Minibinder design against a bacterial type IV restriction endonuclease Mrr domain-containing protein

Target sequence (possibly a single domain of the protein): MENNNSQGLTLTDLVFSLYCYRMGRENVINSKILKNIKVKGKNIEHRIDVYVEFVQMNNLERTIIKTIDSKNVKAKDVWQFDNLLKDLDFFPKGILYFNNKIDEDALKIAKKRNIQVIHFDVIEETIRNVSQTLDLILPDRNVIGDPFWVLMKVKNRTKDNTGDYFGLEDSIPLFTSKKLADALCKRNPDFAVFGLSQHHLSILISFVENGFLPELGIVCPSKQTSSTIDYNGVMYKIGCKNLKEIYMK

Starting binder sequence: MSPELKKQFKFIIEKAKLAAENDDDDEFGRFFLNPYINLKYIFNNADDDDDDRLEKLLETLKKFFGIV

The predicted pose of the binder on its target:
Amino acid sequence: MENNNSQGLTLTDLVFSLYCYRMGRENVINSKILKNIKVKGKNIEHRIDVYVEFVQMNNLERTIIKTIDSKNVKAKDVWQFDNLLKDLDFFPKGILYFNNKIDEDALKIAKKRNIQVIHFDVIEETIRNVSQTLDLILPDRNVIGDPFWVLMKVKNRTKDNTGDYFGLEDSIPLFTSKKLADALCKRNPDFAVFGLSQHHLSILISFVENGFLPELGIVCPSKQTSSTIDYNGVMYKIGCKNLKEIYMK
Amino acid sequence: MSPELKKQFKFIIEKAKLAAENDDDDEFGRFFLNPYINLKYIFNNADDDDDDRLEKLLETLKKFFGIV
Repeated sequence: MENNNSQGLTLTDLVFSLYCYRMGRENVINSKILKNIKVKGKNIEHRIDVYVEFVQMNNLERTIIKTIDSKNVKAKDVWQFDNLLKDLDFFPKGILYFNNKIDEDALKIAKKRNIQVIHFDVIEETIRNVSQTLDLILPDRNVIGDPFWVLMKVKNRTKDNTGDYFGLEDSIPLFTSKKLADALCKRNPDFAVFGLSQHHLSILISFVENGFLPELGIVCPSKQTSSTIDYNGVMYKIGCKNLKEIYMK
Repeated sequence: MSPELKKQFKFIIEKAKLAAENDDDDEFGRFFLNPYINLKYIFNNADDDDDDRLEKLLETLKKFFGIV
């Protein structure tokens, strides 16, 4: 069987990608994340697997990350990393990532030397990161429309948001009125009303622009004043460019 | 990894690749680059003992990419 796509990917590559993702998701300002760099120490030059720096509360935080993908992390590996950290004149935080096993002696030394040790399980990390991103992508019931409300399909038992948007005339309706969305939702019991924050709206537009979702329409209240039995919104299809220009802050 | 799981993961990996490559500095591309890299690694390194966890991952990814 041919090996494609991942030949040459290392634990360093995975951890680097993780930090780029987390810092980007959190919008950390003035962050720097570097892979496989050389840093001058007090005595010698050191090779750093992953380097992370950012400013938090006017403090420059610097982290040196060592990745070890051997079958067992041994005490000597931790001592070597500790010696590297001590040879740096900016007092970084040290983190050791490993993906297999670690000897008890190595773990004890790391704890004694204030080196954080993290087991990296790529499957669990991917589940965790995608689930956390889903929390940002999908609104919960507490999100207030800014300015739009949408109908999304929920699971019957749990009422969990499924990610499926309600469709009307081959478009996703964006309601400026929650009351109007609620009225439509009463006729569609598999759906619930969710607000879109500016962030949720930005992501929705990106999904539409990339062809993952159908086009969008804005639903405005009807100006019909003589009918109180049923009100109808009028949907105006809108291009993503105009939607961004008019409604994105 | 079972042949059925391999087929489904290949599909998801291609979706993630296209999304990640569509954008250099856009917020959209940032959401997909990490999953793409991780999935490439998993696809080439996971064994049959991982299949239950891979099914959970697949379920999560289908929700992430808007696939029912």

All structures and outcomes here are computed predictions, and none was measured in an experiment.

Trial 1. The binder received A to E at position 19, E to D at position 27 and K to D at position 56. Predicted binding was much weaker, so the starting design remained the baseline. In the binder's first helix, E19 still lay against target F212, as the alanine had. Binder D27 lost a faint contact with target H199, and D56 only grazed target I127, where the lysine had packed. Binder F32 also lost its contact with target F207. A carboxylate beside the nonpolar ring of target F212 was a plausible cost, but no change was tested alone.

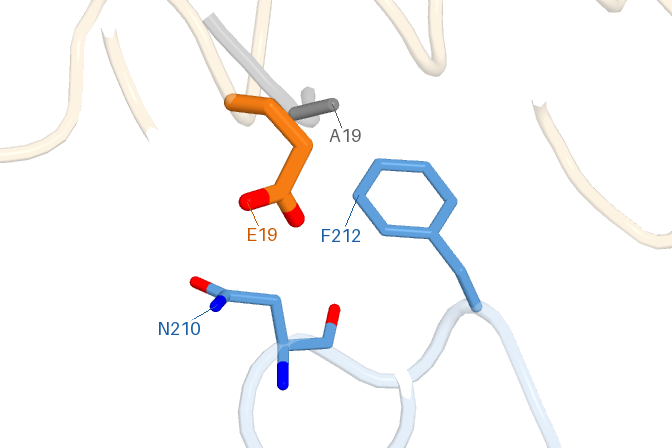
A to E at binder position 19, with the old side chain in gray, the new one in orange, and target N210 and F212 in blue. The close-ups each come from a single predicted structure, whose polar contacts are dashed; the discussion ignores those that don't recur across predictions.

Trial 2. The changes were N to D at position 22, F to L at position 31 and L to M at position 54. Together they were predicted to be harmless but no help, and the baseline stayed. Binder loop residue 22 lost its hydrogen bond to target N210. The smaller L31 kept target T133 but no longer reached I203, while binder M54 packed against target I123 as the leucine had. Neither lost contact appeared essential.

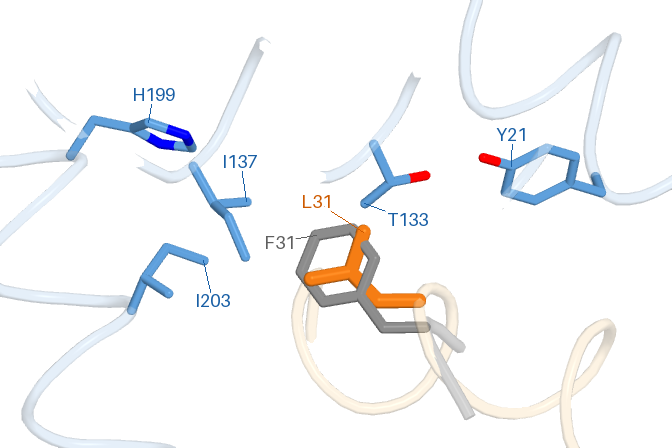
F to L at binder position 31, with target T133, I137 and I203.

Trial 3. L to E at position 57, in the binder's third helix, left predicted binding about the same and was not kept. The leucine had touched target T126 and I127, whereas the glutamate touched only I127. Binder R53 lost its salt bridge to target E124, but binder L39 and L61 picked up target T126 and I127, respectively. These neighbours may have made up for the missing leucine.

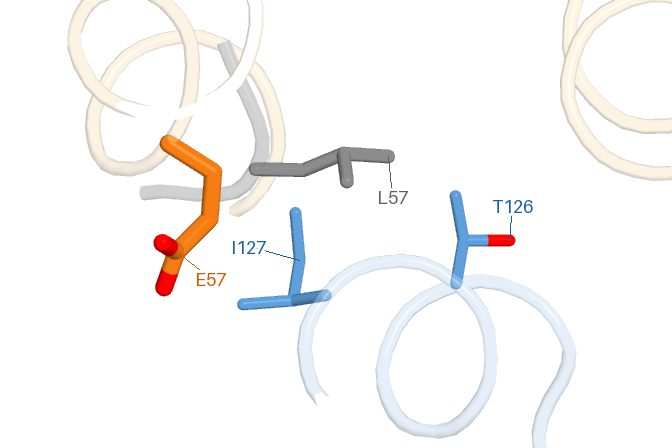
L to E at binder position 57, with target T126 and I127.

Trial 4. I to S at position 37 was combined with L to Q at position 57. The modelled interface deteriorated sharply, and the pair was dropped. In the binder's second helix, I37 had rested against target S17, but the serine only brushed target L9, L14 and S17. Binder Q57 kept target I127 and lost T126, like the glutamate tolerated in trial 3. That likeness suggested that the loss of nonpolar bulk at position 37 was the larger problem, although it was not isolated.

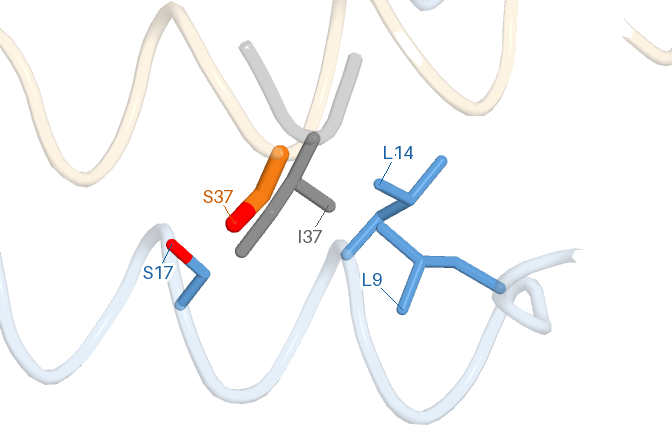
I to S at binder position 37, with target L9, L14 and S17.

Trial 5. The binder's C-terminal loop received G to K at position 66 and V to F at position 68. The modelled interface improved, and this design became the baseline. The glycine had made no lasting contact, whereas K66 hydrogen-bonded to the backbone of target G163 and lay against F207, F212 and L213. Lysine can suit such a site, with its hydrocarbon stem on nonpolar side chains and its amine at a backbone carbonyl. Binder V68 had grazed target D164, and F68 made no stable contact. The contacts pointed to the lysine, though the changes were not separated.

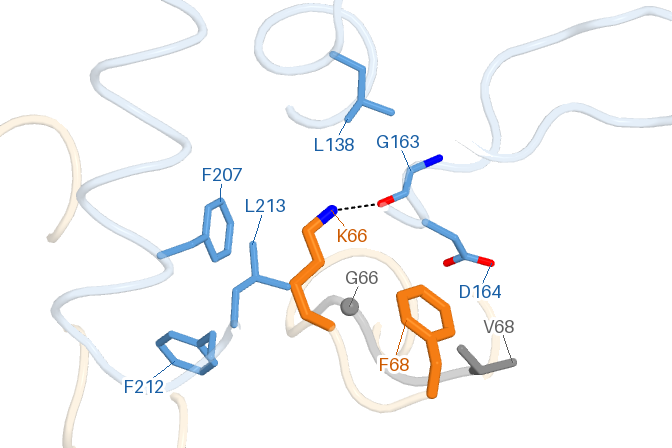
G to K at binder position 66 and V to F at position 68, with target G163, D164, F207, F212 and L213.

Trial 6. N to H at position 34 was predicted to be neutral, so the baseline was unchanged. The asparagine had hydrogen-bonded to target S17 and N129 and leaned on Y21. The histidine kept the bond to target S17 and packed against S17, L18, Y21 and N129. Broader packing perhaps offset the lost hydrogen bond.

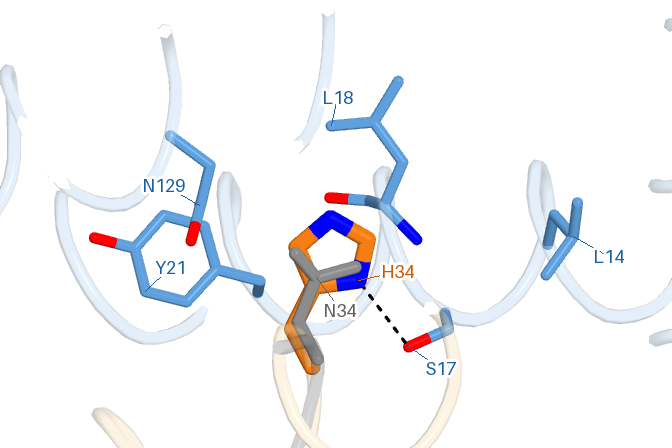
N to H at binder position 34, with target S17, L18, Y21 and N129.

Trial 7. A to S at position 19 came with Y to R at position 41. The pair was expected to hurt binding badly and was discarded. Binder S19 lost the alanine's contact with target F212. Binder Y41 had packed against target L9, L14 and V122; the arginine kept L14 and V122 and hydrogen-bonded to the backbone of L9. Binder I37 also came away from target S17. Both changes put more polar groups on hydrophobic surfaces, and either could have been responsible.

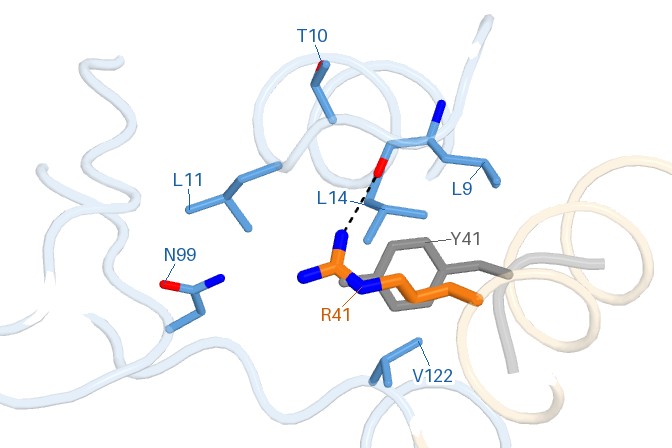
Y to R at binder position 41, with target L9, L14 and V122.

Trial 8. With F to L at position 64, predicted binding was stronger, and the change entered the baseline. This third-helix phenylalanine had touched target V130, T133, L134 and I137, while the leucine touched only V130 and L134. The contacts alone did not explain the gain, though leucine may have fitted more easily against the target helix.

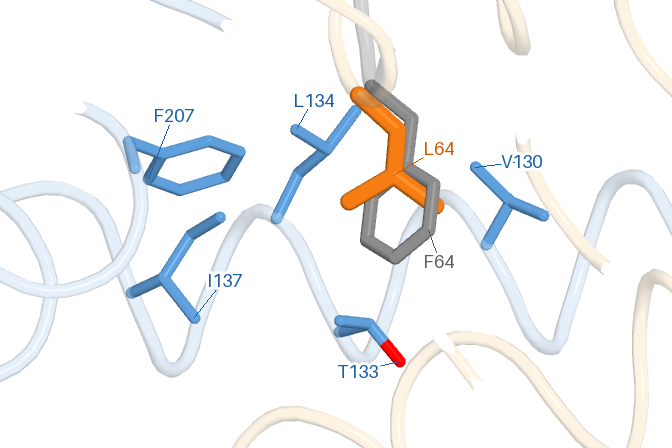
F to L at binder position 64, with target V130, T133, L134 and I137.

Trial 9. F to Y at position 65 was predicted to be harmful and was not kept. In the baseline, binder F65 packed against target F212, which the tyrosine hardly reached. Binder F32 also lost that ring, and binder N22 lost its bond to target N210. The added hydroxyl may have disturbed a closely fitted aromatic cluster.

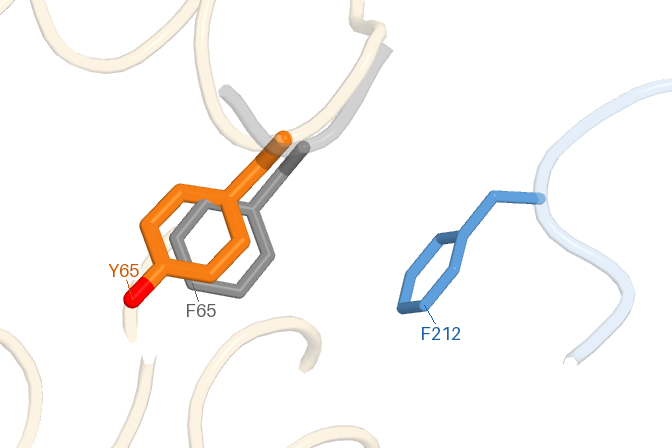
F to Y at binder position 65, with target F212.

Trial 10. F to W at position 65 made predicted binding much weaker, and the baseline held. The tryptophan lost target F212 and found no other stable partner. Next to it, binder K66 gained contact with target D164 but gave up F207 and the backbone bond to G163. The larger ring probably did not fit and unsettled the adjoining loop.

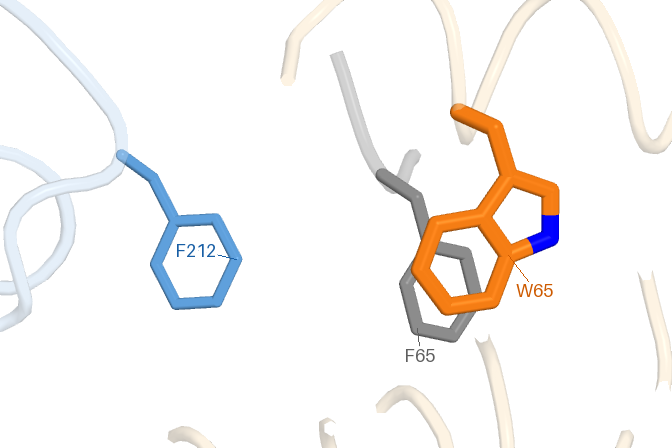
F to W at binder position 65, with target F212.

Trial 11. The changes were F to I at position 32 and F to M at position 65. The modelled interface deteriorated greatly, so neither was carried forward. Both phenylalanines had packed against target F212, and neither replacement stayed in contact with the target. Binder K15 lost target F212 as well. Hydrophobic character alone seemed insufficient here, although the share of each change was unknown.

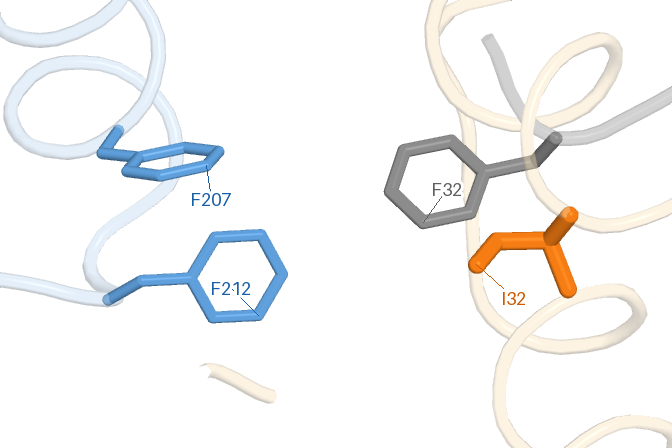
F to I at binder position 32, with target F207 and F212.

Trial 12. L to V at position 64 was predicted to be very harmful, and the leucine stayed. The valine touched the same target residues, V130 and L134, so its own contacts did not account for the result. Elsewhere, binder F32 lost target F212 and binder N22 lost its bond to target N210. Valine is shorter, beta-branched and less favorable in helices than leucine or phenylalanine, which may have altered the surrounding packing.

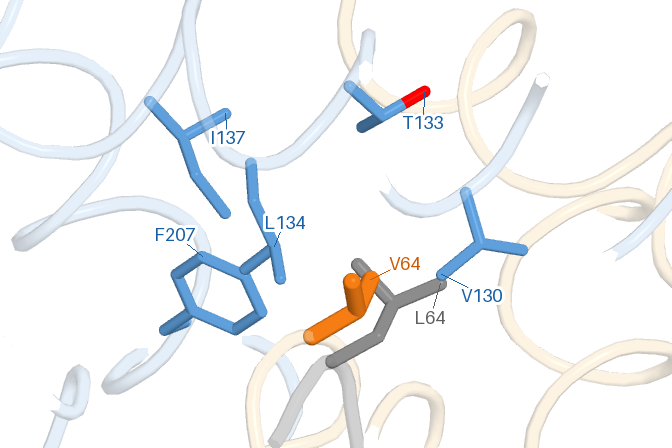
L to V at binder position 64, with target V130 and L134.

Trial 13. The binder's second helix received N to Y at position 34, P to M at position 35 and I to Y at position 37. Predicted binding was weaker, and the set was dropped. Binder Y34 packed against target S17, L18 and Y21, and hydrogen-bonded to E125 instead of S17 and N129. Binder M35 and Y37 kept their predecessors' partners, target V130 for the former and L9 and S17 for the latter. The binder shifted as a whole, and its K15 and F28 lost target F212 and S206, respectively. The added bulk may have forced that movement.

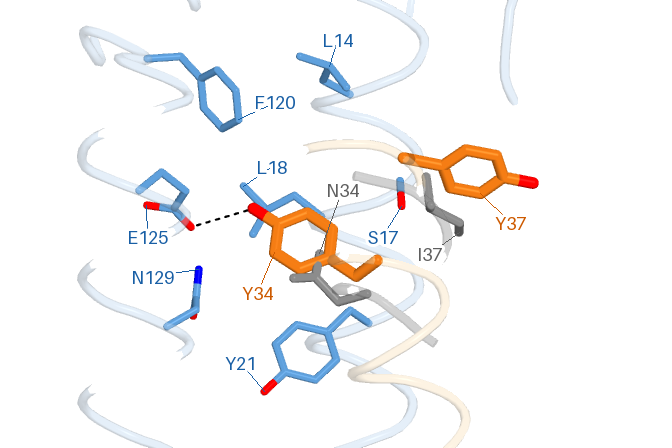
N to Y at binder position 34 and I to Y at position 37, with target S17, L18, Y21, E125 and N129.

Trial 14. K to P at position 15, L to R at position 57 and F to Q at position 65 were made together. They were expected to hurt binding severely, and the baseline stood. Binder K15 and F65 had packed against target F212, and binder L57 against target T126 and I127. The variant could not be placed reliably on the target, so its contacts were unknown. A proline within the first helix and the loss of the ring at position 65 were both plausible causes.

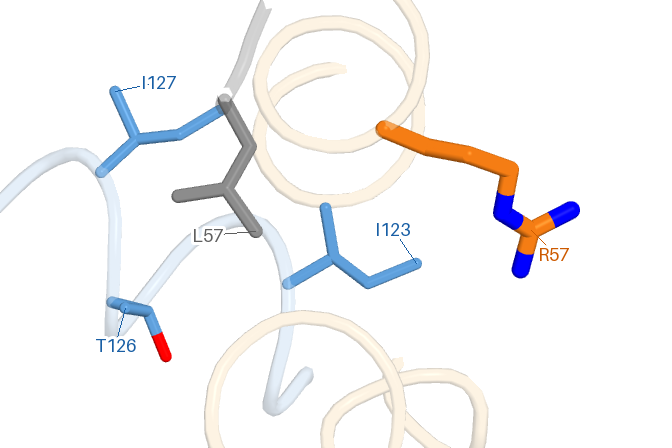
L to R at binder position 57, laid onto the baseline's pose, with target I123, T126 and I127.

Trial 15. The changes were R to N at position 30, K to R at position 40 and D to K at position 49. The set was predicted to be helpful and became the baseline. Binder N30 lost the arginine's faint contact with target Y21, binder R40 lay against target L9 as the lysine had, and position 49 had no stable contact before or after. Binder E27, however, gained a hydrogen bond to target H199. The benefit may have been indirect and could not be assigned to any one change.

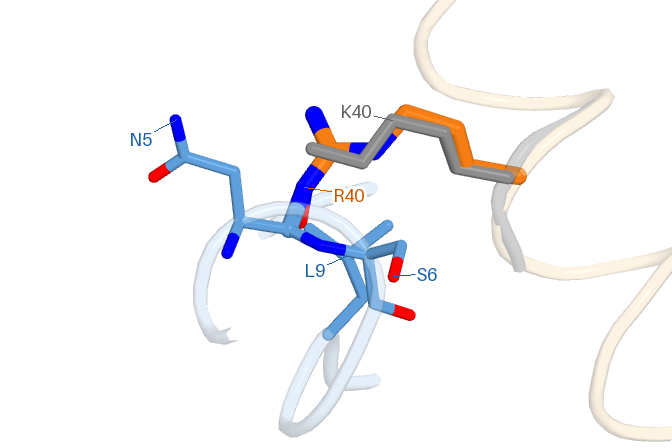
K to R at binder position 40, with target N5, S6 and L9.

Trial 16. The binder received F to W at position 28, N to L at position 34 and F to M at position 65. The modelled interface deteriorated steeply, and none was kept. Binder W28 held target F207 and F212 but lost S206 and N210. Binder L34 packed against target S17, L18, Y21 and N129 without the asparagine's hydrogen bonds. The binder moved, and its K15, A19 and M65 all lacked the earlier contact with target F212. Disrupted packing around that ring was a likely contributor.

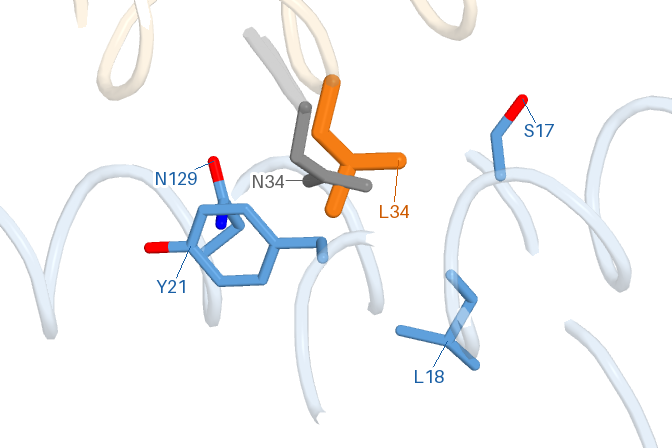
N to L at binder position 34, with target S17, L18, Y21 and N129.

Trial 17. F to Q at position 65 was paired with K to R at position 66. Predicted binding was far weaker, and the baseline was retained. The glutamine lost target F212. The arginine only skimmed target T162, G163, D164 and L213, without the lysine's backbone bond or its packing against F207. Trial 10 had shown that a change at position 65 alone could dislodge its neighbour, so the arginine was not necessarily at fault.

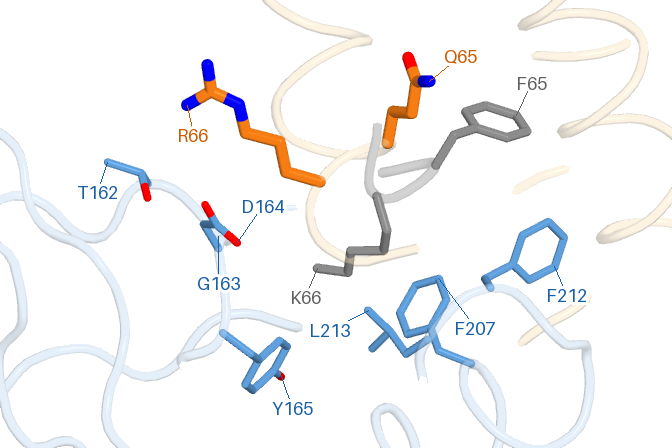
F to Q at binder position 65 and K to R at position 66, with target G163, F207, F212 and L213.

The best design was the baseline set in trial 15, which also carried the changes from trials 5 and 8. Its interface was modelled with confidence, and its predicted binding was much stronger than that of the starting design.

Final binder sequence: MSPELKKQFKFIIEKAKLAAENDDDDEFGNFFLNPYINLRYIFNNADDKDDDRLEKLLETLKKLFKIF

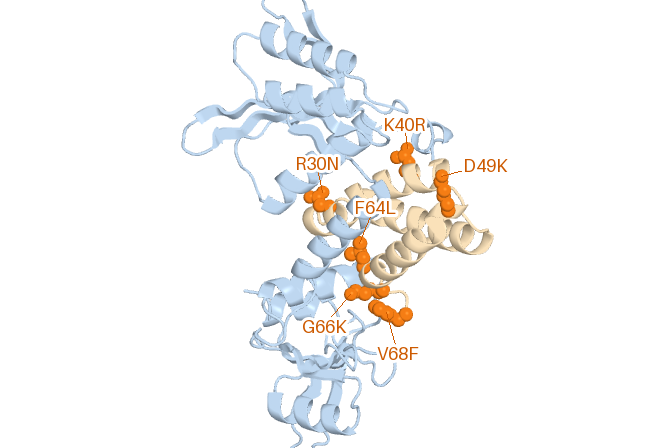
The final complex, with the target in pale blue, the binder in pale orange, and the side chains that differ from the start as orange spheres.

The predictions favor a binder that closely covers target F207 and F212, using phenylalanines at positions 28, 32 and 65, with K15 and a small A19 alongside. The evidence is clearest at position 65, where even tyrosine was predicted to be harmful. Binder K66 extends this patch and reaches the backbone of target G163. Along the target helix from V122 to I137, the models favor mostly nonpolar side chains, particularly leucine at binder position 64 over phenylalanine or valine, while binder R53 pairs with target D121 and E124. Near target L9 to Y21, they favor the nonpolar bulk of binder I37 and Y41, though these were changed only in combinations, and an asparagine or histidine at position 34 that can hydrogen-bond to target S17. Binder N30, R40 and K49 are favored as a set, and positions 22, 31, 54 and 57 allow some variation. The predictions argue against replacing binder F65 or shortening L64 and, less certainly, against polar replacements at positions 19, 37 and 41, added bulk across positions 34 to 37, and proline in the first helix.